# Nanobody variants against the pyocin activator protein PrtN

The target was the pyocin activator protein PrtN from Pseudoalteromonas, or possibly one domain of it. The site was a largely helical surface rich in hydrophobic side chains, bordered by a short loop and the C-terminal tail.

Target sequence: MTANSDGSKDMYMLAEDFETQLLRLYGSPVLSGENLSTALGYSSLDAFRQAIHRKTVPVPLYTMENRRGRYAYVKDVADFLATMSHKQP

Starting nanobody: QVQLQESGGGLVQAGGSLRLSCAASGTTDNIAIMGWYRQAPGKEREFVAAITAVGLTLYADSVKGRFTISRDNAKNTVYLQMNSLKPEDTAVYYCAVVVILGTRRPYSPYWGQGTQVTVSS

In silico complex, binder last:
Amino acid sequence: MTANSDGSKDMYMLAEDFETQLLRLYGSPVLSGENLSTALGYSSLDAFRQAIHRKTVPVPLYTMENRRGRYAYVKDVADFLATMSHKQP
Amino acid sequence: QVQLQESGGGLVQAGGSLRLSCAASGTTDNIAIMGWYRQAPGKEREFVAAITAVGLTLYADSVKGRFTISRDNAKNTVYLQMNSLKPEDTAVYYCAVVVILGTRRPYSPYWGQGTQVTVSS
Repeated sequence: MTANSDGSKDMYMLAEDFETQLLRLYGSPVLSGENLSTALGYSSLDAFRQAIHRKTVPVPLYTMENRRGRYAYVKDVADFLATMSHKQP
Repeated sequence: QVQLQESGGGLVQAGGSLRLSCAASGTTDNIAIMGWYRQAPGKEREFVAAITAVGLTLYADSVKGRFTISRDNAKNTVYLQMNSLKPEDTAVYYCAVVVILGTRRPYSPYWGQGTQVTVSS
């Protein structure tokens, strides 16, 4: 294992850990509604709905075939959370 | 704007404990994740621990079992309890938070000014 300043490896490992924990917590590879809102840290469901309308949600959102509303893949949520792990730009 | 106020650093003997705190203020409606990084002189900043809004945690291998991260969402405050401190834990510890802003590229963390932790033998 190289121990240099390659922050991308640290972020990748953090994302896999978060993905595993999210799968255990929610029991599904996708999140929607209140579960998605709280996993992303929104203060209320209304704040999340406003973010959807304004297109400011930090992960890709998809529609379900037979349902209204938006969902996100757990992997994408985990990747977003793992951005915590390296300095920007 | 988000401001971070760290506290709790200091000088401690090896084997000792410290508890760091970091309070976020300003535009903090949507804090996705909070955490701690550290930087020793001449080294790159390294990840220490993080905690999500729903309480999921992650730790660097070097601190597992010794450090505990916790979060009070009502106070927008993250804590790091550091036990069994070693001289190699000596560093400036930075609080970091990711706030979801109204723009697309916006998940760059906000960083605190840092608090010094020095562990003597």

All structures and binding effects described here were computed, and only experiments could confirm them. Residues are numbered sequentially along each chain, not by an antibody scheme. Mutations were always in the nanobody, and each variant was compared with the template, the best design up to that point.

## 1. Asp29 to Ile, Arg104 to Gly, Pro109 to Arg

In CDR1, Asp29 made a backbone hydrogen bond to target Ser43. In CDR3, Arg104 had no stable contact and Pro109 grazed target Gln88. Predicted binding was much stronger, and the variant became the template.

The pose shifted, and Arg109 hydrogen-bonded to the backbone of target Met84 and Lys87. Ile29 only brushed target Ser43, which gained a hydrogen bond from nanobody Asn30, while Gly104 made no lasting contact. Arginine can donate hydrogen bonds to exposed carbonyls at a helix end, a plausible benefit, although no mutation was tested alone.

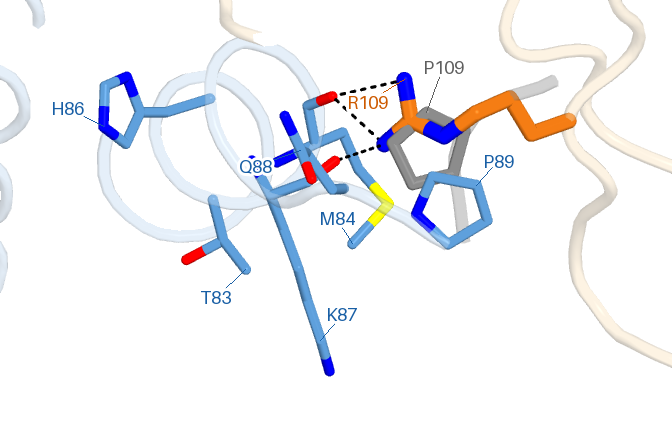
Pro109 to Arg near target Met84, Lys87 and Gln88, with the old side chain gray, the new one orange and target residues blue. In every panel, a dashed line is a polar contact in that particular model; the text follows the consensus of the predictions, so the two can differ.

## 2. Asn30 to Ser, Ala53 to His, Gly102 to Leu

Asn30 lay against target Tyr42 and hydrogen-bonded to Ser43. Ala53 in CDR2 was at the edge of contact with target Thr38 and Gly41, as was Gly102 in CDR3 with target Arg54 and Thr56. The variant ranked far worse.

In an altered pose, His53 hydrogen-bonded to the backbone of target Thr38 and Ala39, and Leu102 met target Gly41 and Tyr42. Ser30 held no contact, and nanobody Ile31 lost its backbone hydrogen bond with target Gly41. The larger side chains may have displaced CDR1 from this loop.

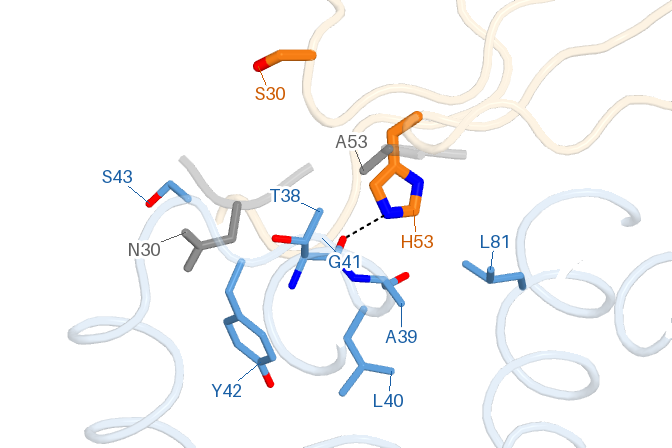
Ala53 to His and Asn30 to Ser beside target Thr38, Ala39, Gly41, Tyr42 and Ser43.

## 3. Leu101 to Arg

Leu101 in CDR3 made only glancing contact with target Thr56. The calculation disfavored the mutation. Arg101 was just as peripheral, so the contacts did not explain the decline.

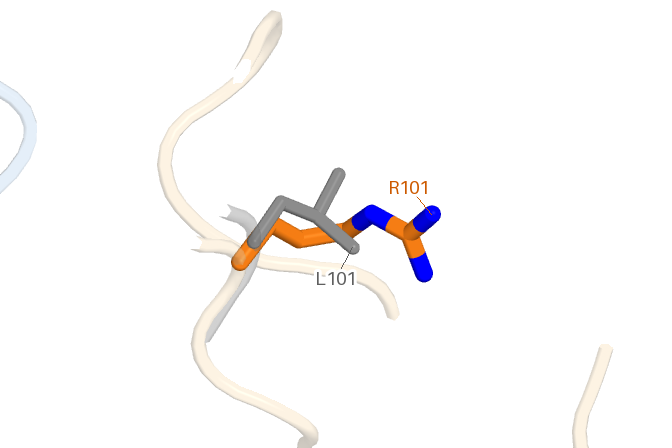
Leu101 to Arg, with no target residue near enough to be drawn.

## 4. Ile31 to His, Val54 to Asn, Ile100 to Trp

Ile31 shared a backbone hydrogen bond with target Gly41. Val54 in CDR2 rested on target Leu25, Thr38 and Ala39, and Ile100 in CDR3 on target Leu40, Tyr42 and Pro58. By the model, this variant was far less likely to bind.

It could not be placed reliably on the target. A polar asparagine on a mostly nonpolar patch, or a tryptophan too bulky for its niche, might have been responsible.

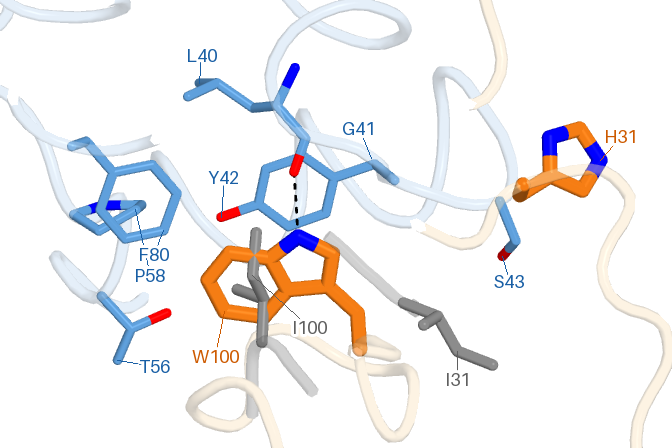
Ile100 to Trp and Ile31 to His with target Leu40, Gly41, Tyr42, Pro58 and Phe80.

## 5. Leu56 to Val

Leu56 in CDR2 packed against target Phe18, Gln21 and Leu22. Predicted binding was weaker with valine.

Val56 reached the same residues, although nanobody Ile33 lost contact with target Ser85. The shorter, β-branched side chain probably covered this helical face less well.

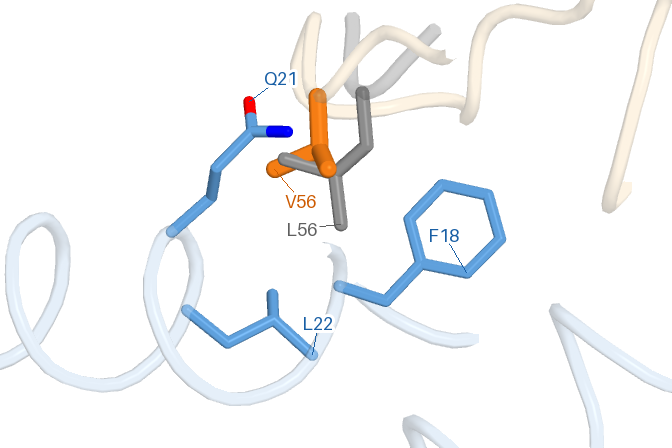
Leu56 to Val against target Phe18, Gln21 and Leu22.

## 6. Asn30 to Ile, Gly102 to Asn, Arg109 to Ala

Asn30 engaged target Tyr42 and Ser43, Gly102 skimmed target Arg54 and Thr56, and Arg109 bonded to the backbone of target Met84 and Lys87. The calculation strongly disfavored the combination.

Ile30 packed on target Gly41 and Tyr42 without hydrogen bonding, Asn102 stayed marginal, and Ala109 made no stable contact. Nanobody Ile31 also lost its bond to target Gly41. Removing polar anchors at both edges of the site was the likely cost.

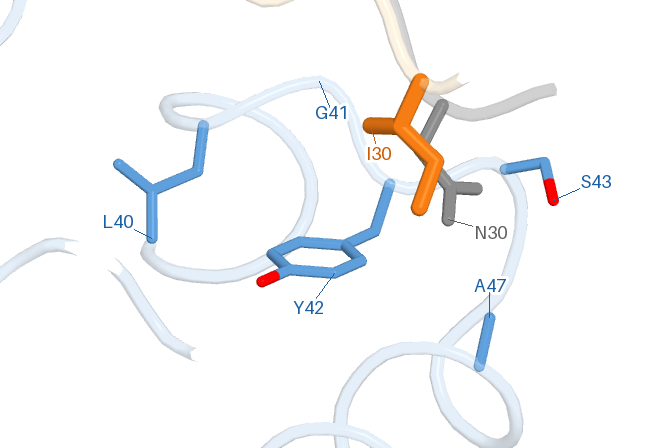
Asn30 to Ile near target Gly41, Tyr42 and Ser43.

## 7. Thr28 to Gln, Asn30 to Met, Tyr107 to Val

In CDR1, Thr28 grazed target Ser43 while Asn30 hydrogen-bonded to it. Tyr107 in CDR3 covered target Phe80 and Met84. This variant ranked worse than the template.

Gln28 was out of contact, Met30 lay on target Tyr42 and Ser43, and Val107 kept tyrosine's partners while adding target Pro58. The hydrogen bonds from nanobody positions 30 and 31 disappeared, suggesting that nonpolar packing was a poor substitute along this loop.

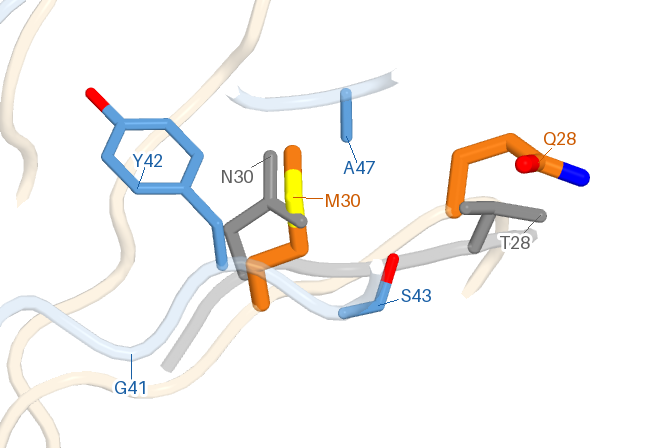
Asn30 to Met and Thr28 to Gln near target Gly41, Tyr42 and Ser43.

## 8. Leu58 to Gly

Leu58, at the end of CDR2, sat against target Leu14 and Phe18. Predicted binding became much stronger, and the mutation was carried forward.

Gly58 hardly reached either residue, but framework Phe47 of the nanobody now packed on target Leu14. Removing the side chain may have let the helix settle against the framework, or glycine may have eased the local backbone. The gain came despite loss of the bond between nanobody Ile31 and target Gly41.

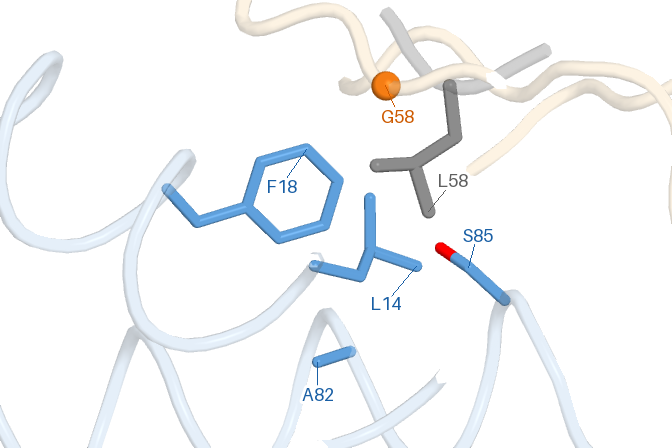
Leu58 to Gly facing target Leu14 and Phe18.

## 9. Gly58 to Leu, Val98 to Leu, Leu101 to Gly

Gly58 lightly touched target Leu14 and Phe18. In CDR3, Val98 rested on target Met84 and Leu101 brushed target Thr56. The variant was less likely to bind, by the model.

Leu58 contacted target Leu14, Asp17 and Phe18, while nanobody Phe47 lost target Leu14. Leu98 added target Phe80, and Gly101 remained peripheral. Restored bulk at position 58 was the likeliest cause, given variant 8.

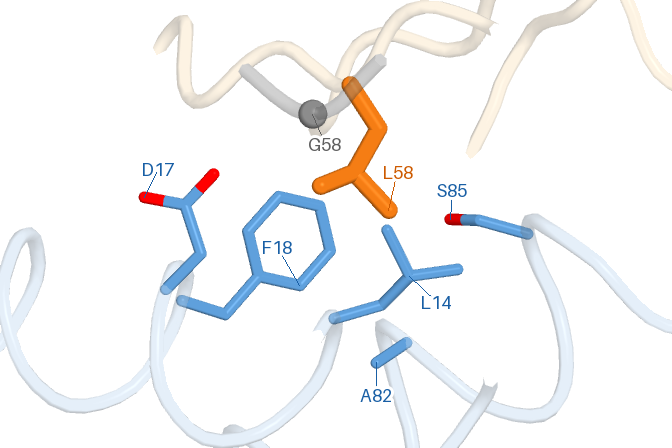
Gly58 to Leu facing target Leu14, Asp17 and Phe18.

## 10. Ile100 to Leu

Ile100 occupied a hydrophobic niche formed by target Leu40, Tyr42 and Phe80. Predicted binding was essentially unchanged, and the template was retained.

Leu100 kept those contacts and added target Gly41. The niche apparently accepted either branching pattern in an aliphatic side chain of this size.

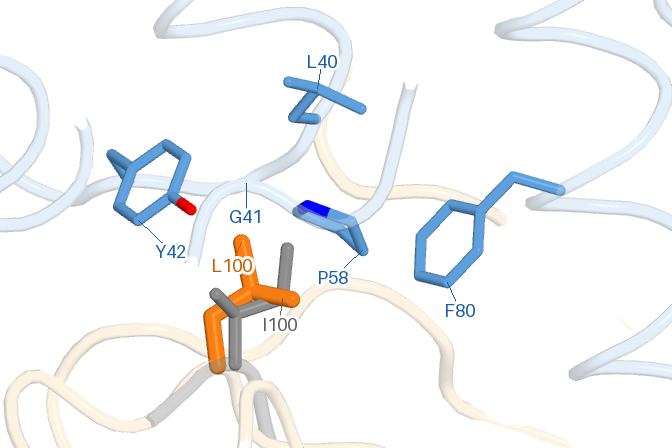
Ile100 to Leu among target Leu40, Gly41, Tyr42 and Phe80.

## 11. Asn30 to Asp, Thr57 to Ala, Ile100 to Gly

Asn30 hydrogen-bonded to target Ser43, the backbone of Thr57 in CDR2 bonded to target Gln21, and Ile100 lay on target Leu40, Tyr42 and Phe80. Together, the mutations ranked worse.

Ala57 preserved the backbone bond, but neither Asp30 nor Gly100 held a contact. An emptied hydrophobic niche and the lost bonds to target Ser43 could each have contributed.

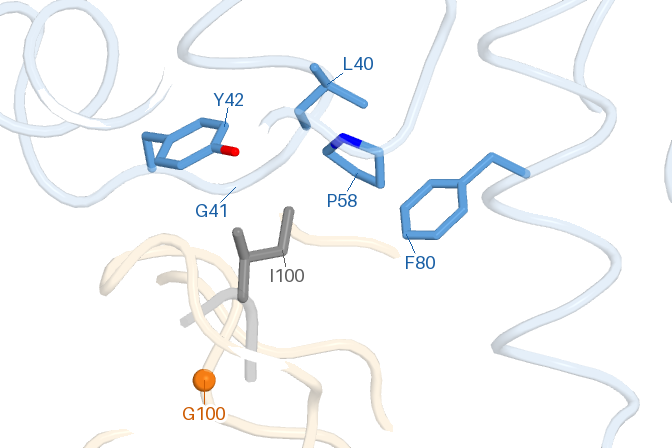
Ile100 to Gly beside target Leu40, Tyr42 and Phe80.

## 12. Ile29 to Asp, Asn30 to Thr, Gly102 to Ala

Ile29 grazed target Ser43, Asn30 hydrogen-bonded to it, and Gly102 skimmed target Arg54 and Thr56. The calculation favored this variant, which became the template.

Asp29, the starting residue, hydrogen-bonded to target Ser43. Thr30 packed on target Gly41 and Ser43 and bonded to the serine through its backbone. Ala102 met target Ala47 and Gln50. Compact side chains seemed to fit the loop and neighboring helix closely, but their individual contributions were not separated.

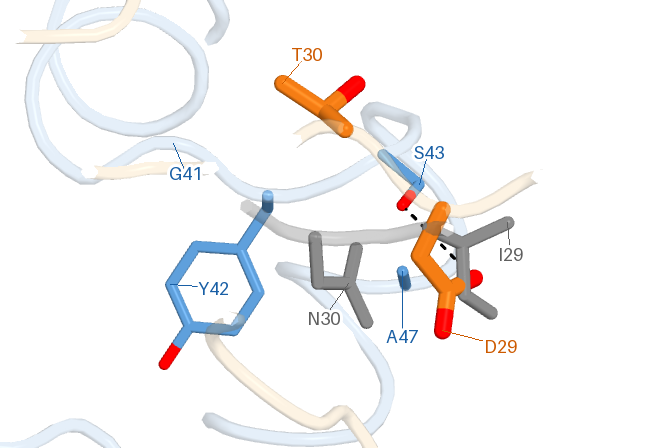
Asn30 to Thr and Ile29 to Asp near target Gly41, Tyr42 and Ser43.

## 13. Leu56 to Ala, Ala102 to Leu, Gly104 to Tyr

Leu56 covered target Phe18, Gln21 and Leu22, Ala102 contacted target Ala47 and Gln50, and Gly104 just reached target Arg54 and Thr56. Predicted binding was far weaker.

No dependable binding pose emerged. Shortening Leu56 had already been unfavorable in variant 5, and the two larger CDR3 side chains may also have crowded the target helix.

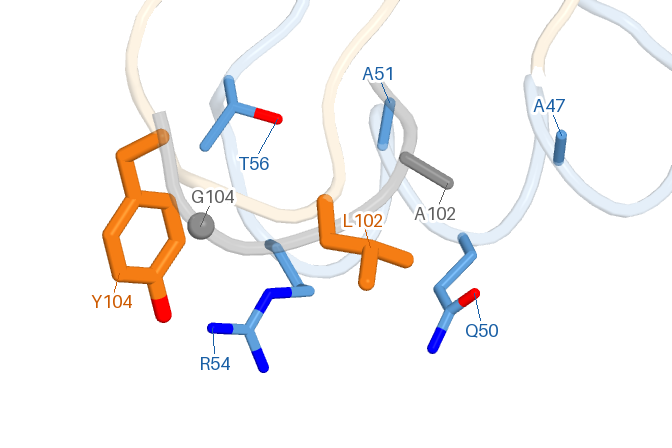
Ala102 to Leu and Gly104 to Tyr, overlaid on the template's pose, near target Ala47, Gln50, Arg54 and Thr56.

## 14. Thr57 to Glu

Thr57 hydrogen-bonded to target Gln21 through its backbone. The variant ranked level with the template and was not adopted.

Glu57 kept that bond, as alanine had. A main-chain interaction would explain why the side chain mattered little.

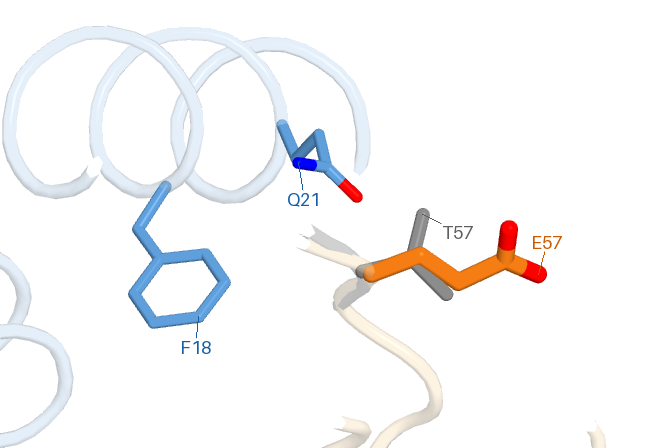
Thr57 to Glu beside target Phe18 and Gln21.

## 15. Thr30 to Asn, Gly58 to Leu, Arg109 to Pro

Thr30 engaged target Gly41 and Ser43, and Gly58 lay just off target Leu14 and Phe18. Arg109 bonded to the backbone of target Met84 and packed on Lys87. The model judged this variant much less likely to bind.

The nanobody changed position. Asn30 contacted target Tyr42 and the Ser43 backbone, but nanobody Asp29 lost its hydrogen bond. Leu58 again met target Leu14, Asp17 and Phe18, and Pro109 had no stable partner. Each mutation undid part of an earlier gain, so the penalty may have been shared.

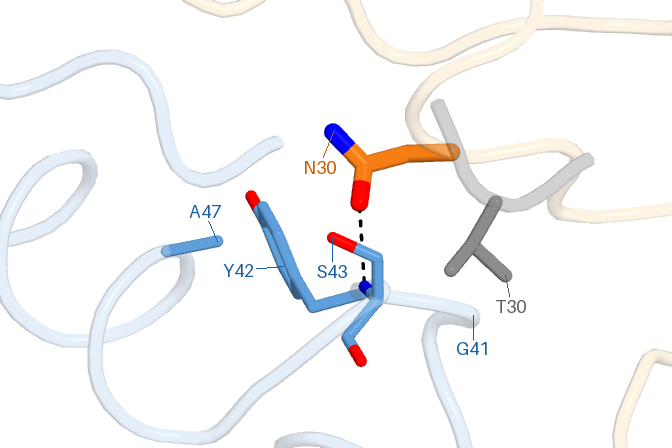
Thr30 to Asn near target Gly41, Tyr42 and Ser43, with the template overlaid on the variant's pose.

## 16. Ile33 to Thr, Gly58 to Asn, Ile100 to Leu

Ile33 in CDR1 spanned target Leu81, Met84 and Ser85. Gly58 scarcely touched target Leu14 and Phe18, and Ile100 rested on target Tyr42 and Phe80. The combination was heavily disfavored by the calculation.

Thr33 kept only target Leu81, Asn58 pressed on target Leu14, Asp17 and Phe18, and Leu100 added target Leu40 and Pro58. Nanobody Asp29 and Thr30 lost their bonds to target Ser43. Since Leu100 had been neutral earlier, reduced hydrophobic cover at 33 and renewed bulk at 58 were the more probable causes.

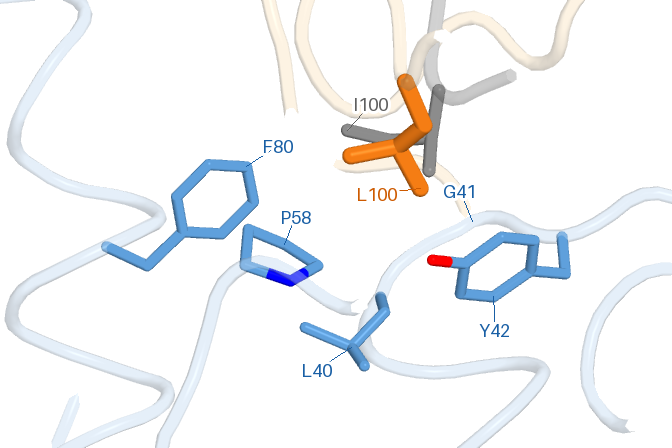
Ile100 to Leu among target Leu40, Tyr42, Pro58 and Phe80.

## 17. Tyr107 to Arg

Tyr107 lay across target Phe80 and Met84. Predicted binding stayed about the same, and tyrosine was retained.

Arg107 contacted both residues, presumably through its long aliphatic stem, so an aromatic ring appeared unnecessary.

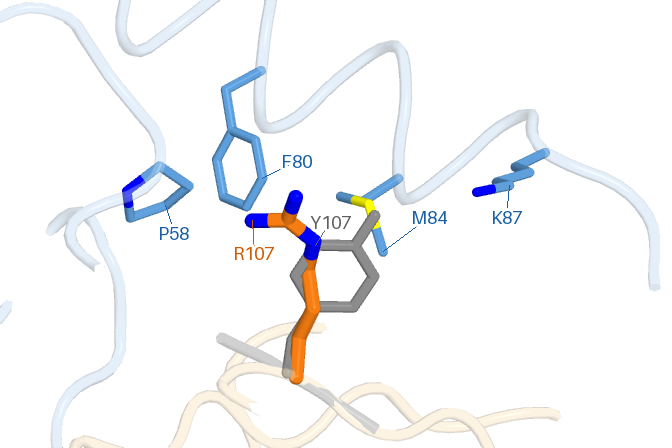
Tyr107 to Arg near target Phe80 and Met84.

## What the predictions favored

Variant 12 was the best design overall. It ranked far above the start, had a confidently modelled interface, and differed by Asn30 to Thr, Leu58 to Gly, Gly102 to Ala, Arg104 to Gly and Pro109 to Arg.

Final nanobody: QVQLQESGGGLVQAGGSLRLSCAASGTTDTIAIMGWYRQAPGKEREFVAAITAVGLTGYADSVKGRFTISRDNAKNTVYLQMNSLKPEDTAVYYCAVVVILATGRPYSRYWGQGTQVTVSS

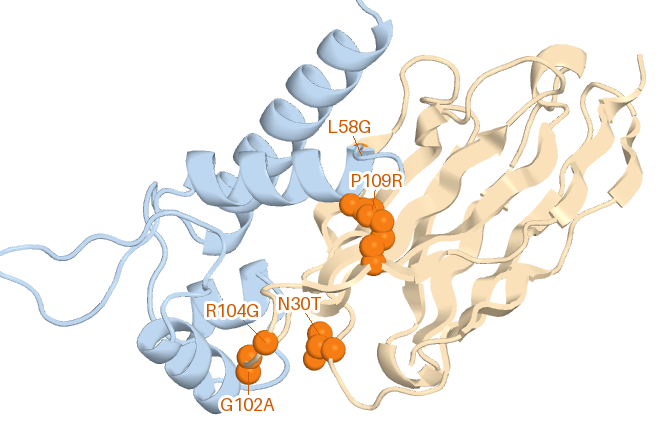
The final complex, with the target pale blue, the nanobody pale orange and side chains differing from the start as orange spheres.

The predictions favored medium-sized aliphatic side chains on the target's hydrophobic surface: Leu56 on target Phe18 and Leu22, Val54 on target Leu25, Ile33 on target Leu81 and Met84, and isoleucine or leucine at 100 on target Tyr42 and Phe80. Hydrogen bonds secured the edges, with Asp29 and Thr30 at target Ser43 and Arg109 at the target Met84 backbone. Apart from positions 56 and 100, this evidence came from combined mutations.

The clearest single preference was glycine at nanobody position 58, which accompanied packing of framework Phe47 on target Leu14. In the final model, framework Lys64 also formed a salt bridge with target Asp17, while framework Asp61 lay near the like-charged target Asp10; neither was varied. Small residues at nanobody positions 102 and 104 appeared to suit the helix bearing target Ala47 and Arg54, whereas positions 57 and 107 tolerated a charged replacement.

The calculations argued against a shorter side chain at nanobody position 56, added bulk at 58 and arginine at 101. Less directly, they disfavored bulky residues at 102, emptying or overfilling the niche at 100, and giving up the hydrogen bonds at either edge of the site.